Q: The target is an antibiotic biosynthesis monooxygenase from Pseudomonadota: MPGNTSKSQRIYRVDRFAVPISVRAEFLDRVRQTHEVLRTQPGFLQDMLLEQAAGNEHHIVTIVEWEDAAALAPAKVNVQAMQRKMNFDPQEFLAQNGIKAEIGNYLSI

The starting nanobody is: QVQLQESGGGLVQAGGSLRLSCAASGSVSSNNLLTWYRQAPGKQREWVATMLTSGLLLYASSVEGRFTLSRDNAKNTVYLQMNSLKPEDTAVYYCNLYIDSRHYWGQGTQVTVSS

Predicted structure:
Amino acid sequence: MPGNTSKSQRIYRVDRFAVPISVRAEFLDRVRQTHEVLRTQPGFLQDMLLEQAAGNEHHIVTIVEWEDAAALAPAKVNVQAMQRKMNFDPQEFLAQNGIKAEIGNYLSI
Amino acid sequence: QVQLQESGGGLVQAGGSLRLSCAASGSVSSNNLLTWYRQAPGKQREWVATMLTSGLLLYASSVEGRFTLSRDNAKNTVYLQMNSLKPEDTAVYYCNLYIDSRHYWGQGTQVTVSS
């Protein structure tokens, strides 16, 4: 019965970034703006912004806990709307500044 | 602690306007996110509009162009001006403050738009 009937499964969006120190401040401003939008979206539970300070390239991990997977697509749409109002292209920003990113969605185990 | 009270709801004909108010009391820091949500019977709660800490205003696509957020900091009150109302805007509207990793909710105000 528990194995056959899935309860709503928590989803953790985990993004990992390798960020050159020269652009750290602007990168973090963009992350904070994104997380403000995420915090207002239905299904948002909590978030964490973590940093490993390591020389010329800091490693930043962002974690967002969602009630379930249904919350992800609407939140993405609204983050994209915020980015358009700010004339901000995140993929262009990452590429222009040499920021490497790994993005994944994880289930709770 | 923060307490929120919505007001301004009511019955209005399609095409009409209403202005909702959300008054906050208690200790309210200036670094907050204020959001309106709505929930129609039998549906999940829907995000409507948010004022970010920067002052940037975001709206759900279903209401953009028709609804406008504004804030009176002296009164700790936020307003949602709702114009060109449609029957699908019928819902209980809730205001929410996100402060220090916590959400604070009002009790809601009913908006009913008749055709």

Where do they meet?

A: Mostly on the target's helices, at Glu36, Val37, Arg39, Thr40, Asn78, Ala81, Met82, Lys85 and Met86. Its loop residues Gln41, Pro42 and Phe44 and strand residue Asp47 complete the site. All structures and binding effects here are computed, not measured. Numbering is sequential along each chain.

Q: The nanobody's Tyr98, in CDR3, rests against target Arg39 and Phe44. What does Tyr98Ser do?

A: Predicted binding is weaker, so the starting design remains the incumbent, the best so far and the basis of the next mutant. Serine, probably too short, keeps neither contact, and binder Leu33 also loses Arg39.

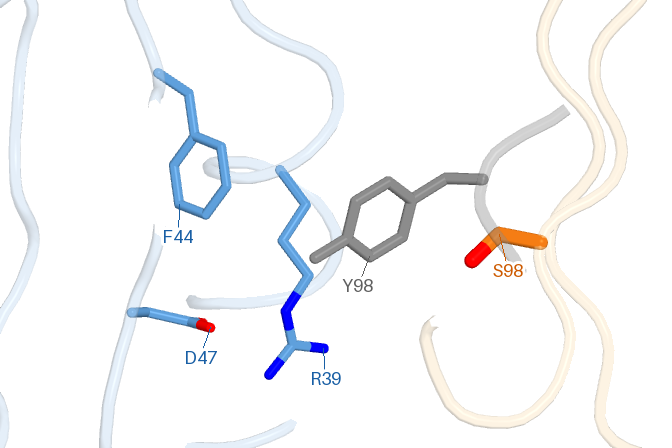
Tyr98Ser, with the old side chain gray, the new one orange, and target Arg39, Phe44 and Asp47 blue. The close-ups each come from a single predicted structure, whose polar contacts are dashed; some don't hold up in repeat predictions, and the text doesn't count them.

Q: Leu33 in CDR1 touches target Glu36, Arg39 and Thr40, while Thr53 in CDR2 hydrogen-bonds to Glu36. What about Leu33Arg + Thr53Ser?

A: It comes out far behind in the prediction, with no reliable placement on the target. Arginine may be repelled by Arg39, though the mutations' effects cannot be separated.

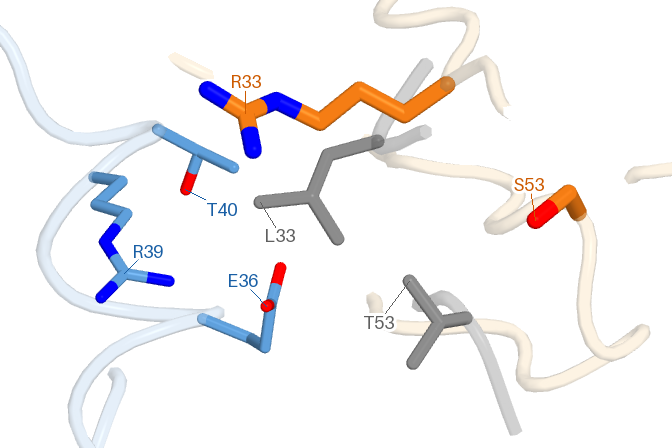
Leu33Arg + Thr53Ser beside target Glu36, Arg39 and Thr40.

Q: And Leu33Tyr + Leu52Glu? CDR2's Leu52 lies against target Glu36 and Val37.

A: The pair is expected to reduce affinity sharply, and its docking is uncertain. Tyrosine could be too bulky, and glutamate would bring a like charge close to Glu36.

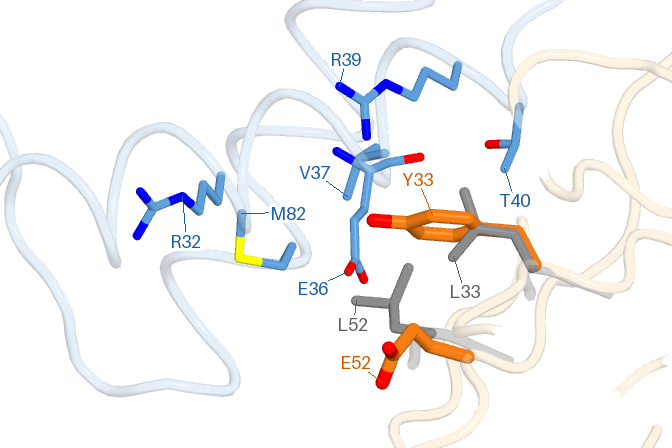
Leu33Tyr + Leu52Glu overlaid on the incumbent's pose, near target Glu36, Val37, Arg39 and Thr40.

Q: Ser54Thr + Tyr98Glu changes a CDR2 serine without lasting contacts and the tyrosine beside target Arg39. What happens?

A: Predicted binding is about the same, and the incumbent stays. Glu98 lies along Arg39 and forms a salt bridge, perhaps offsetting the loss of target Phe44. Thr54 makes no steady contact; binder Leu52 gains target Met82, while Leu33 loses Arg39.

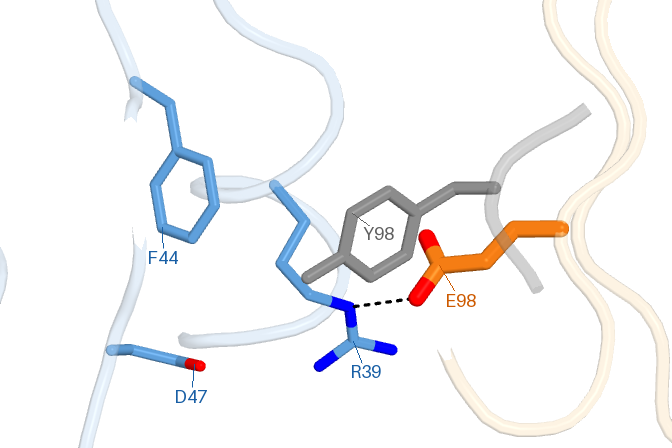
Tyr98Glu with target Arg39, Phe44 and Asp47.

Q: How does Leu52Phe fare, where leucine meets target Glu36 and Val37?

A: It is computed to be strongly unfavorable. No dependable complex emerges, suggesting that a rigid ring fits poorly here despite being hydrophobic.

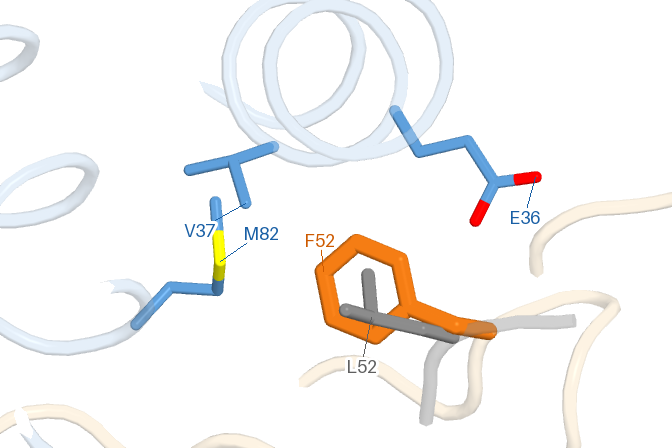
Leu52Phe near target Glu36, Val37 and Met82.

Q: And Leu33Val, at the contact with target Glu36, Arg39 and Thr40?

A: Predicted binding is much weaker, with no trustworthy arrangement. Valine is shorter and branches nearer the backbone, so it may fail to span those residues.

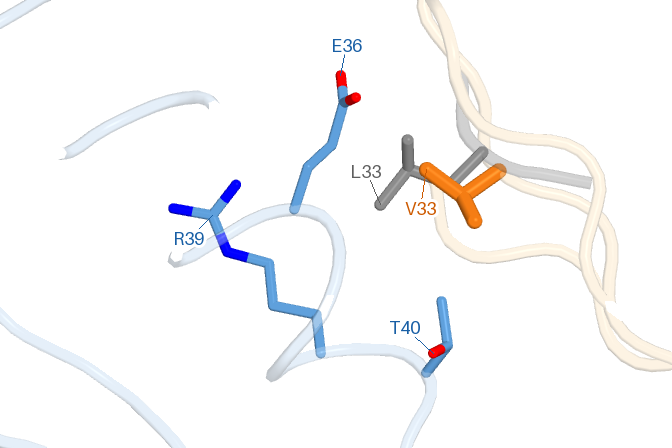
Leu33Val facing target Glu36, Arg39 and Thr40.

Q: Leu33Gln + Tyr59Lys replaces that same leucine and a CDR2 tyrosine that grazes target Lys85. What follows?

A: The mutant falls far behind in the prediction and cannot be placed reliably. A polar residue at 33, a positive charge near Lys85, or both could be responsible.

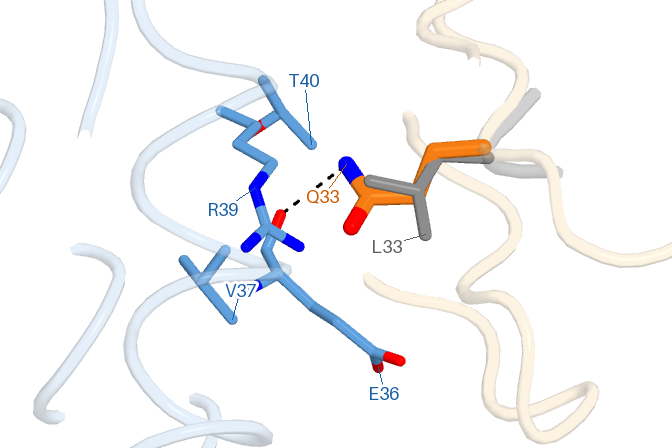
Leu33Gln with target Glu36, Val37, Arg39 and Thr40.

Q: His103 in CDR3 hydrogen-bonds to the backbone of target Arg39. What does His103Lys do?

A: It is expected to enhance affinity, and this mutant becomes the incumbent. Lysine keeps the same bond. Its flexibility might allow better geometry, but the contacts alone do not explain the gain.

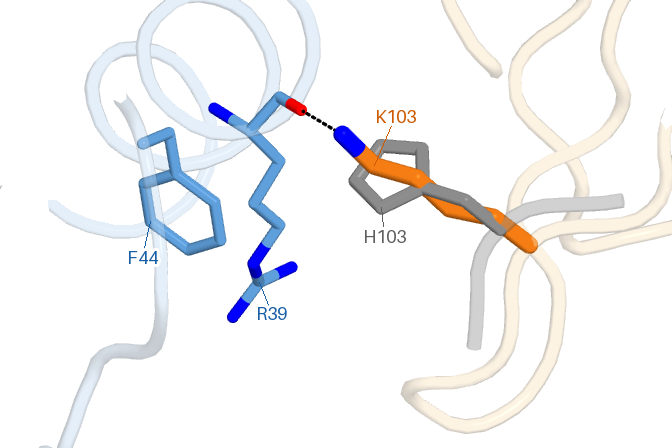
His103Lys beside target Arg39 and Phe44.

Q: What about Thr35Leu + Leu56Met? CDR1's Thr35 brushes target Thr40, and CDR2's Leu56 sits against target Lys85 and Met86.

A: Together they are computed to be highly unfavorable, leaving the binding mode unresolved. Leucine may crowd Thr40, or flexible methionine may fill its place less well.

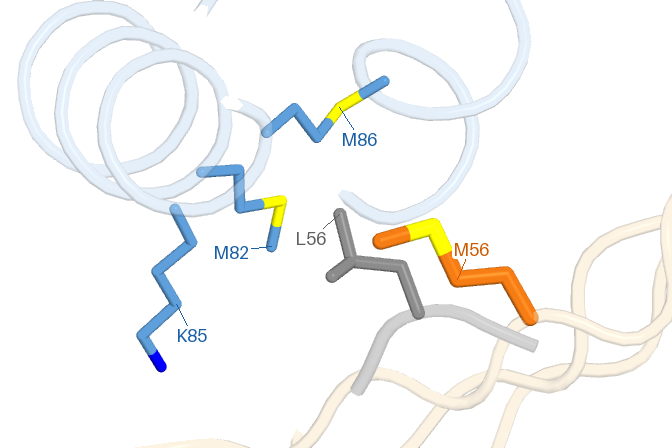
Leu56Met near target Met82, Lys85 and Met86.

Q: Neither Asn32 in CDR1 nor Ile99 in CDR3 steadily touches the target. How does Asn32Asp + Ile99Arg compare?

A: It comes out ahead in the prediction, and both mutations join Lys103 in the incumbent. Neither new residue makes a lasting target contact, so any benefit is presumably indirect, perhaps through loop shape.

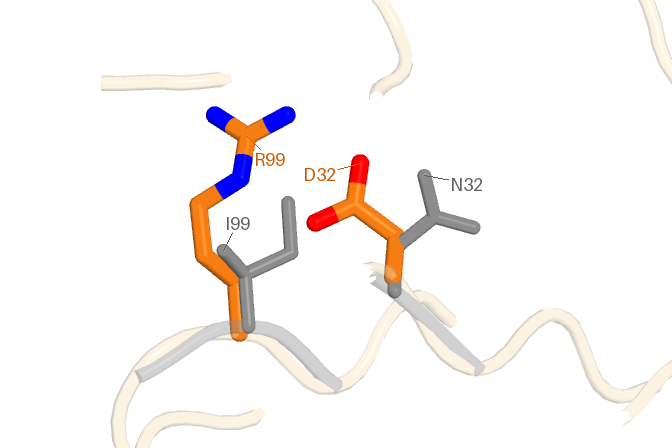
Asn32Asp + Ile99Arg, with no target residue close enough to draw.

Q: And Leu52Pro + Thr53Val, where leucine touches target Glu36 and Val37 and threonine bonds to Glu36?

A: Predicted binding is far weaker, and the docking is unreliable. Proline could distort CDR2, while valine lacks threonine's hydrogen-bonding hydroxyl.

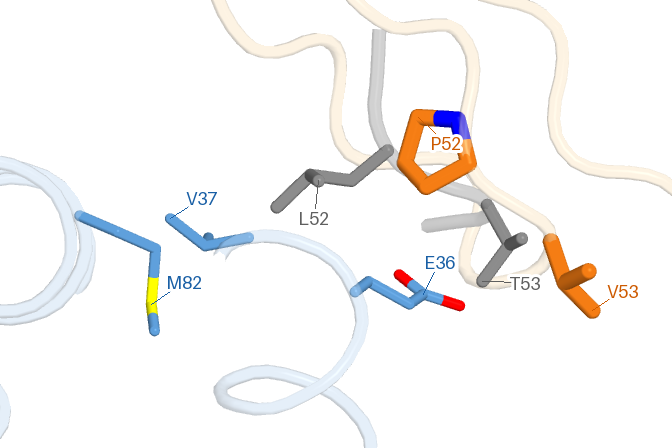
Leu52Pro + Thr53Val with target Glu36, Val37 and Met82.

Q: Asp32Asn + Leu34Met restores one CDR1 residue and changes another, neither in steady target contact. What is the result?

A: It is expected to reduce affinity, so Asp32 stays. Neither new residue engages the target, but binder Leu33 trades target Arg39 for Thr40. That shift does not clearly explain the loss.

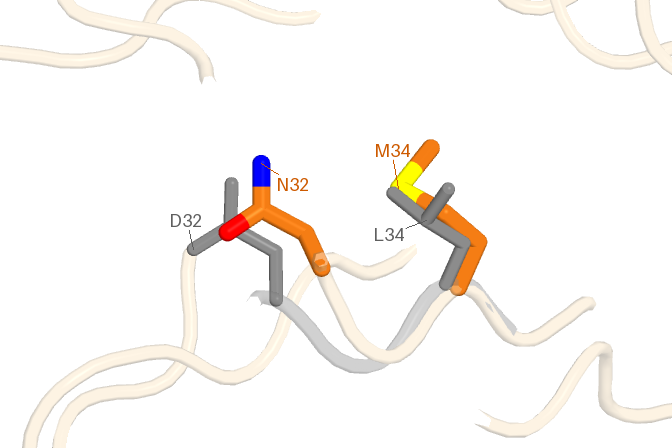
Asp32Asn + Leu34Met, with no target residue within drawing range.

Q: CDR2's Leu58 nestles against target Val37, Met82 and Lys85, while Thr35 skims target Thr40. What about Thr35Asp + Leu58Val?

A: The pair lands far behind in the prediction, without a settled orientation. Burying aspartate may be costly, and valine may not reach across the hydrophobic patch.

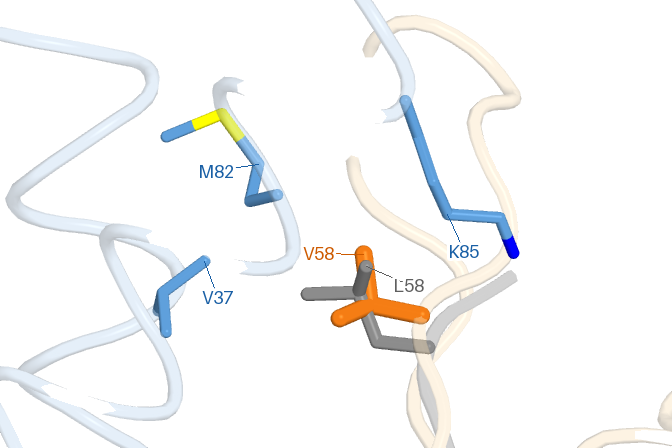
Leu58Val facing target Val37, Met82 and Lys85.

Q: Leu33Ile + Leu58Trp changes that same Leu58, along with Leu33, which now touches target Glu36 and Arg39. How does it fare?

A: It is computed to be very unfavorable. Ile33 keeps only Glu36, and Trp58 meets target Val37, Asn78 and Met82. In the binder's framework, Tyr37 and Trp47 lose their packing against target Thr40, and Trp47 also loses target Pro42. The large ring may wedge the surfaces apart, though isoleucine could contribute.

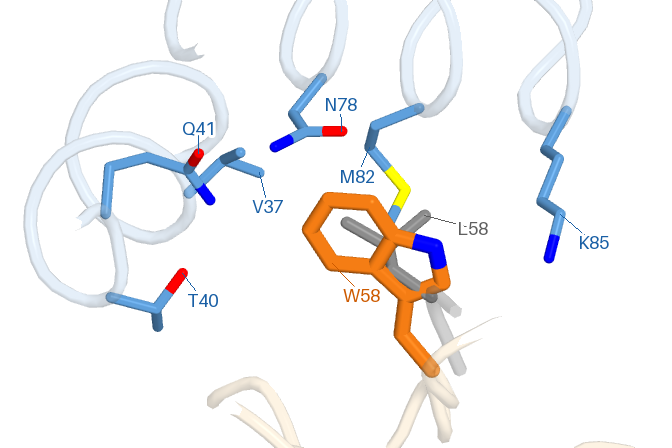
Leu58Trp among target Val37, Thr40, Asn78, Met82 and Lys85.

Q: And Leu58Asp + Tyr98Glu, replacing the leucine on that patch and the tyrosine now touching only target Arg39?

A: Predicted binding is much weaker, with no credible complex. Since Glu98 is tolerated in an earlier pair, the likelier cause is aspartate's charge against target Val37 and Met82.

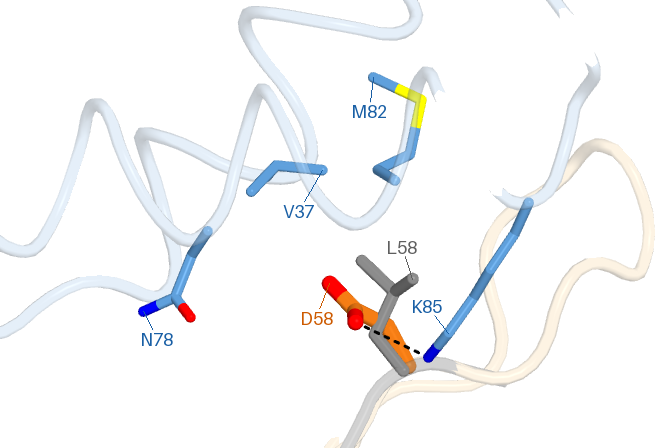
Leu58Asp near target Val37, Asn78, Met82 and Lys85.

Q: What does Thr53Val + Tyr98Ser do, at the contacts with target Glu36 and Arg39 respectively?

A: It is expected to reduce affinity greatly. Val53 still touches Glu36 and keeps its backbone hydrogen bond, but the side-chain bond disappears. Ser98 has no steady contact, binder Leu33 loses Arg39, and Trp47 loses target Thr40. The missing hydroxyl at 53 probably adds to the cost of Tyr98Ser.

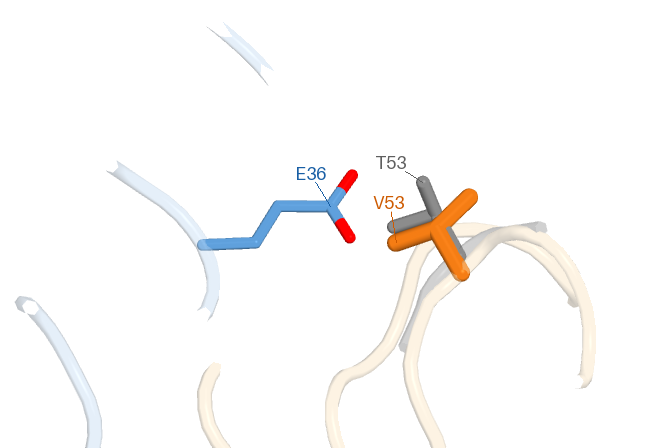
Thr53Val beside target Glu36.

Q: Val28Ile + Leu34Pro alters two CDR1 residues without lasting target contacts. What happens?

A: Predicted binding is stronger, making this the incumbent. Neither new residue engages the target, but binder Tyr98 regains target Phe44, and Leu33 exchanges target Arg39 for Thr40. Proline might stiffen the loop helpfully, though neither mutation can be credited alone.

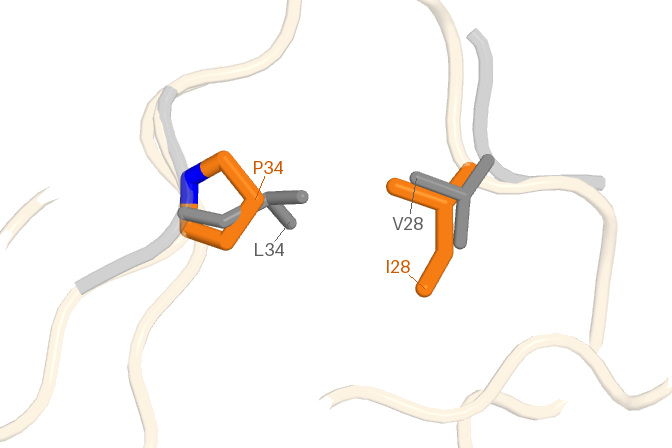
Val28Ile + Leu34Pro, with no target residue near enough to show.

Q: And Leu52Trp, at the leucine against target Glu36 and Val37?

A: It comes out far behind in the prediction. Tryptophan retains Val37 but loses Glu36. As with phenylalanine, the ring probably has an unsuitable shape.

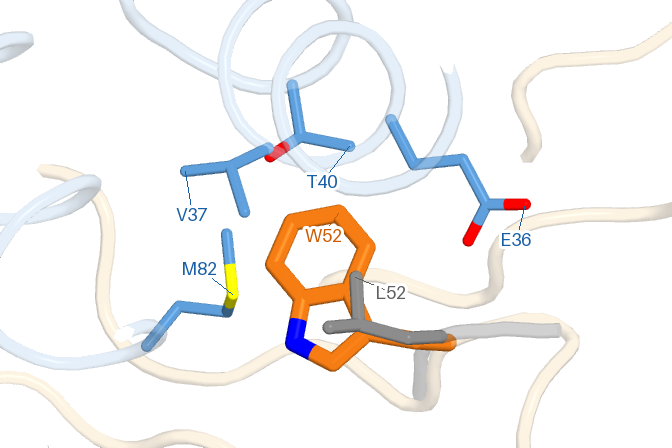
Leu52Trp with target Glu36, Val37, Thr40 and Met82.

Q: Which design is best overall?

A: The one carrying Val28Ile + Asn32Asp + Leu34Pro + Ile99Arg + His103Lys, with a confidently modelled interface and far stronger predicted binding than the start: QVQLQESGGGLVQAGGSLRLSCAASGSISSNDLPTWYRQAPGKQREWVATMLTSGLLLYASSVEGRFTLSRDNAKNTVYLQMNSLKPEDTAVYYCNLYRDSRKYWGQGTQVTVSS

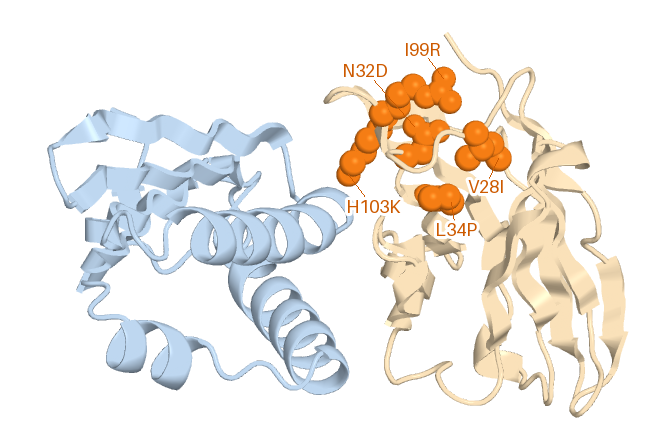
The final complex, with the target pale blue, the binder pale orange and the mutated side chains as orange spheres.

Q: What does this target want from a binder?

A: The predictions favor leucines against its helices: binder Leu33 on target Glu36 and Thr40, Leu52 on Glu36 and Val37, Leu56 on Lys85 and Met86, and Leu58 on Val37, Ala81, Met82 and Lys85. The evidence is clearest at 33 and 52, where single mutations isolate the effect.

Polar anchors surround them. Binder Thr53 offers a hydroxyl to target Glu36, lysine is preferred to histidine at 103 for bonding to target Arg39's backbone, and position 98 appears to need enough length to reach Arg39. Binder Tyr37, Trp47 and Thr50 gather around target Thr40, while Glu64 and Leu57's backbone hold target Lys85, though no mutant probes these five.

The predictions argue against rings at 52, shortening at 33 or 98, and probably charge among the leucines. They favor preserving that core and varying nearby CDR1 and CDR3 positions, where even residues without steady target contacts can matter.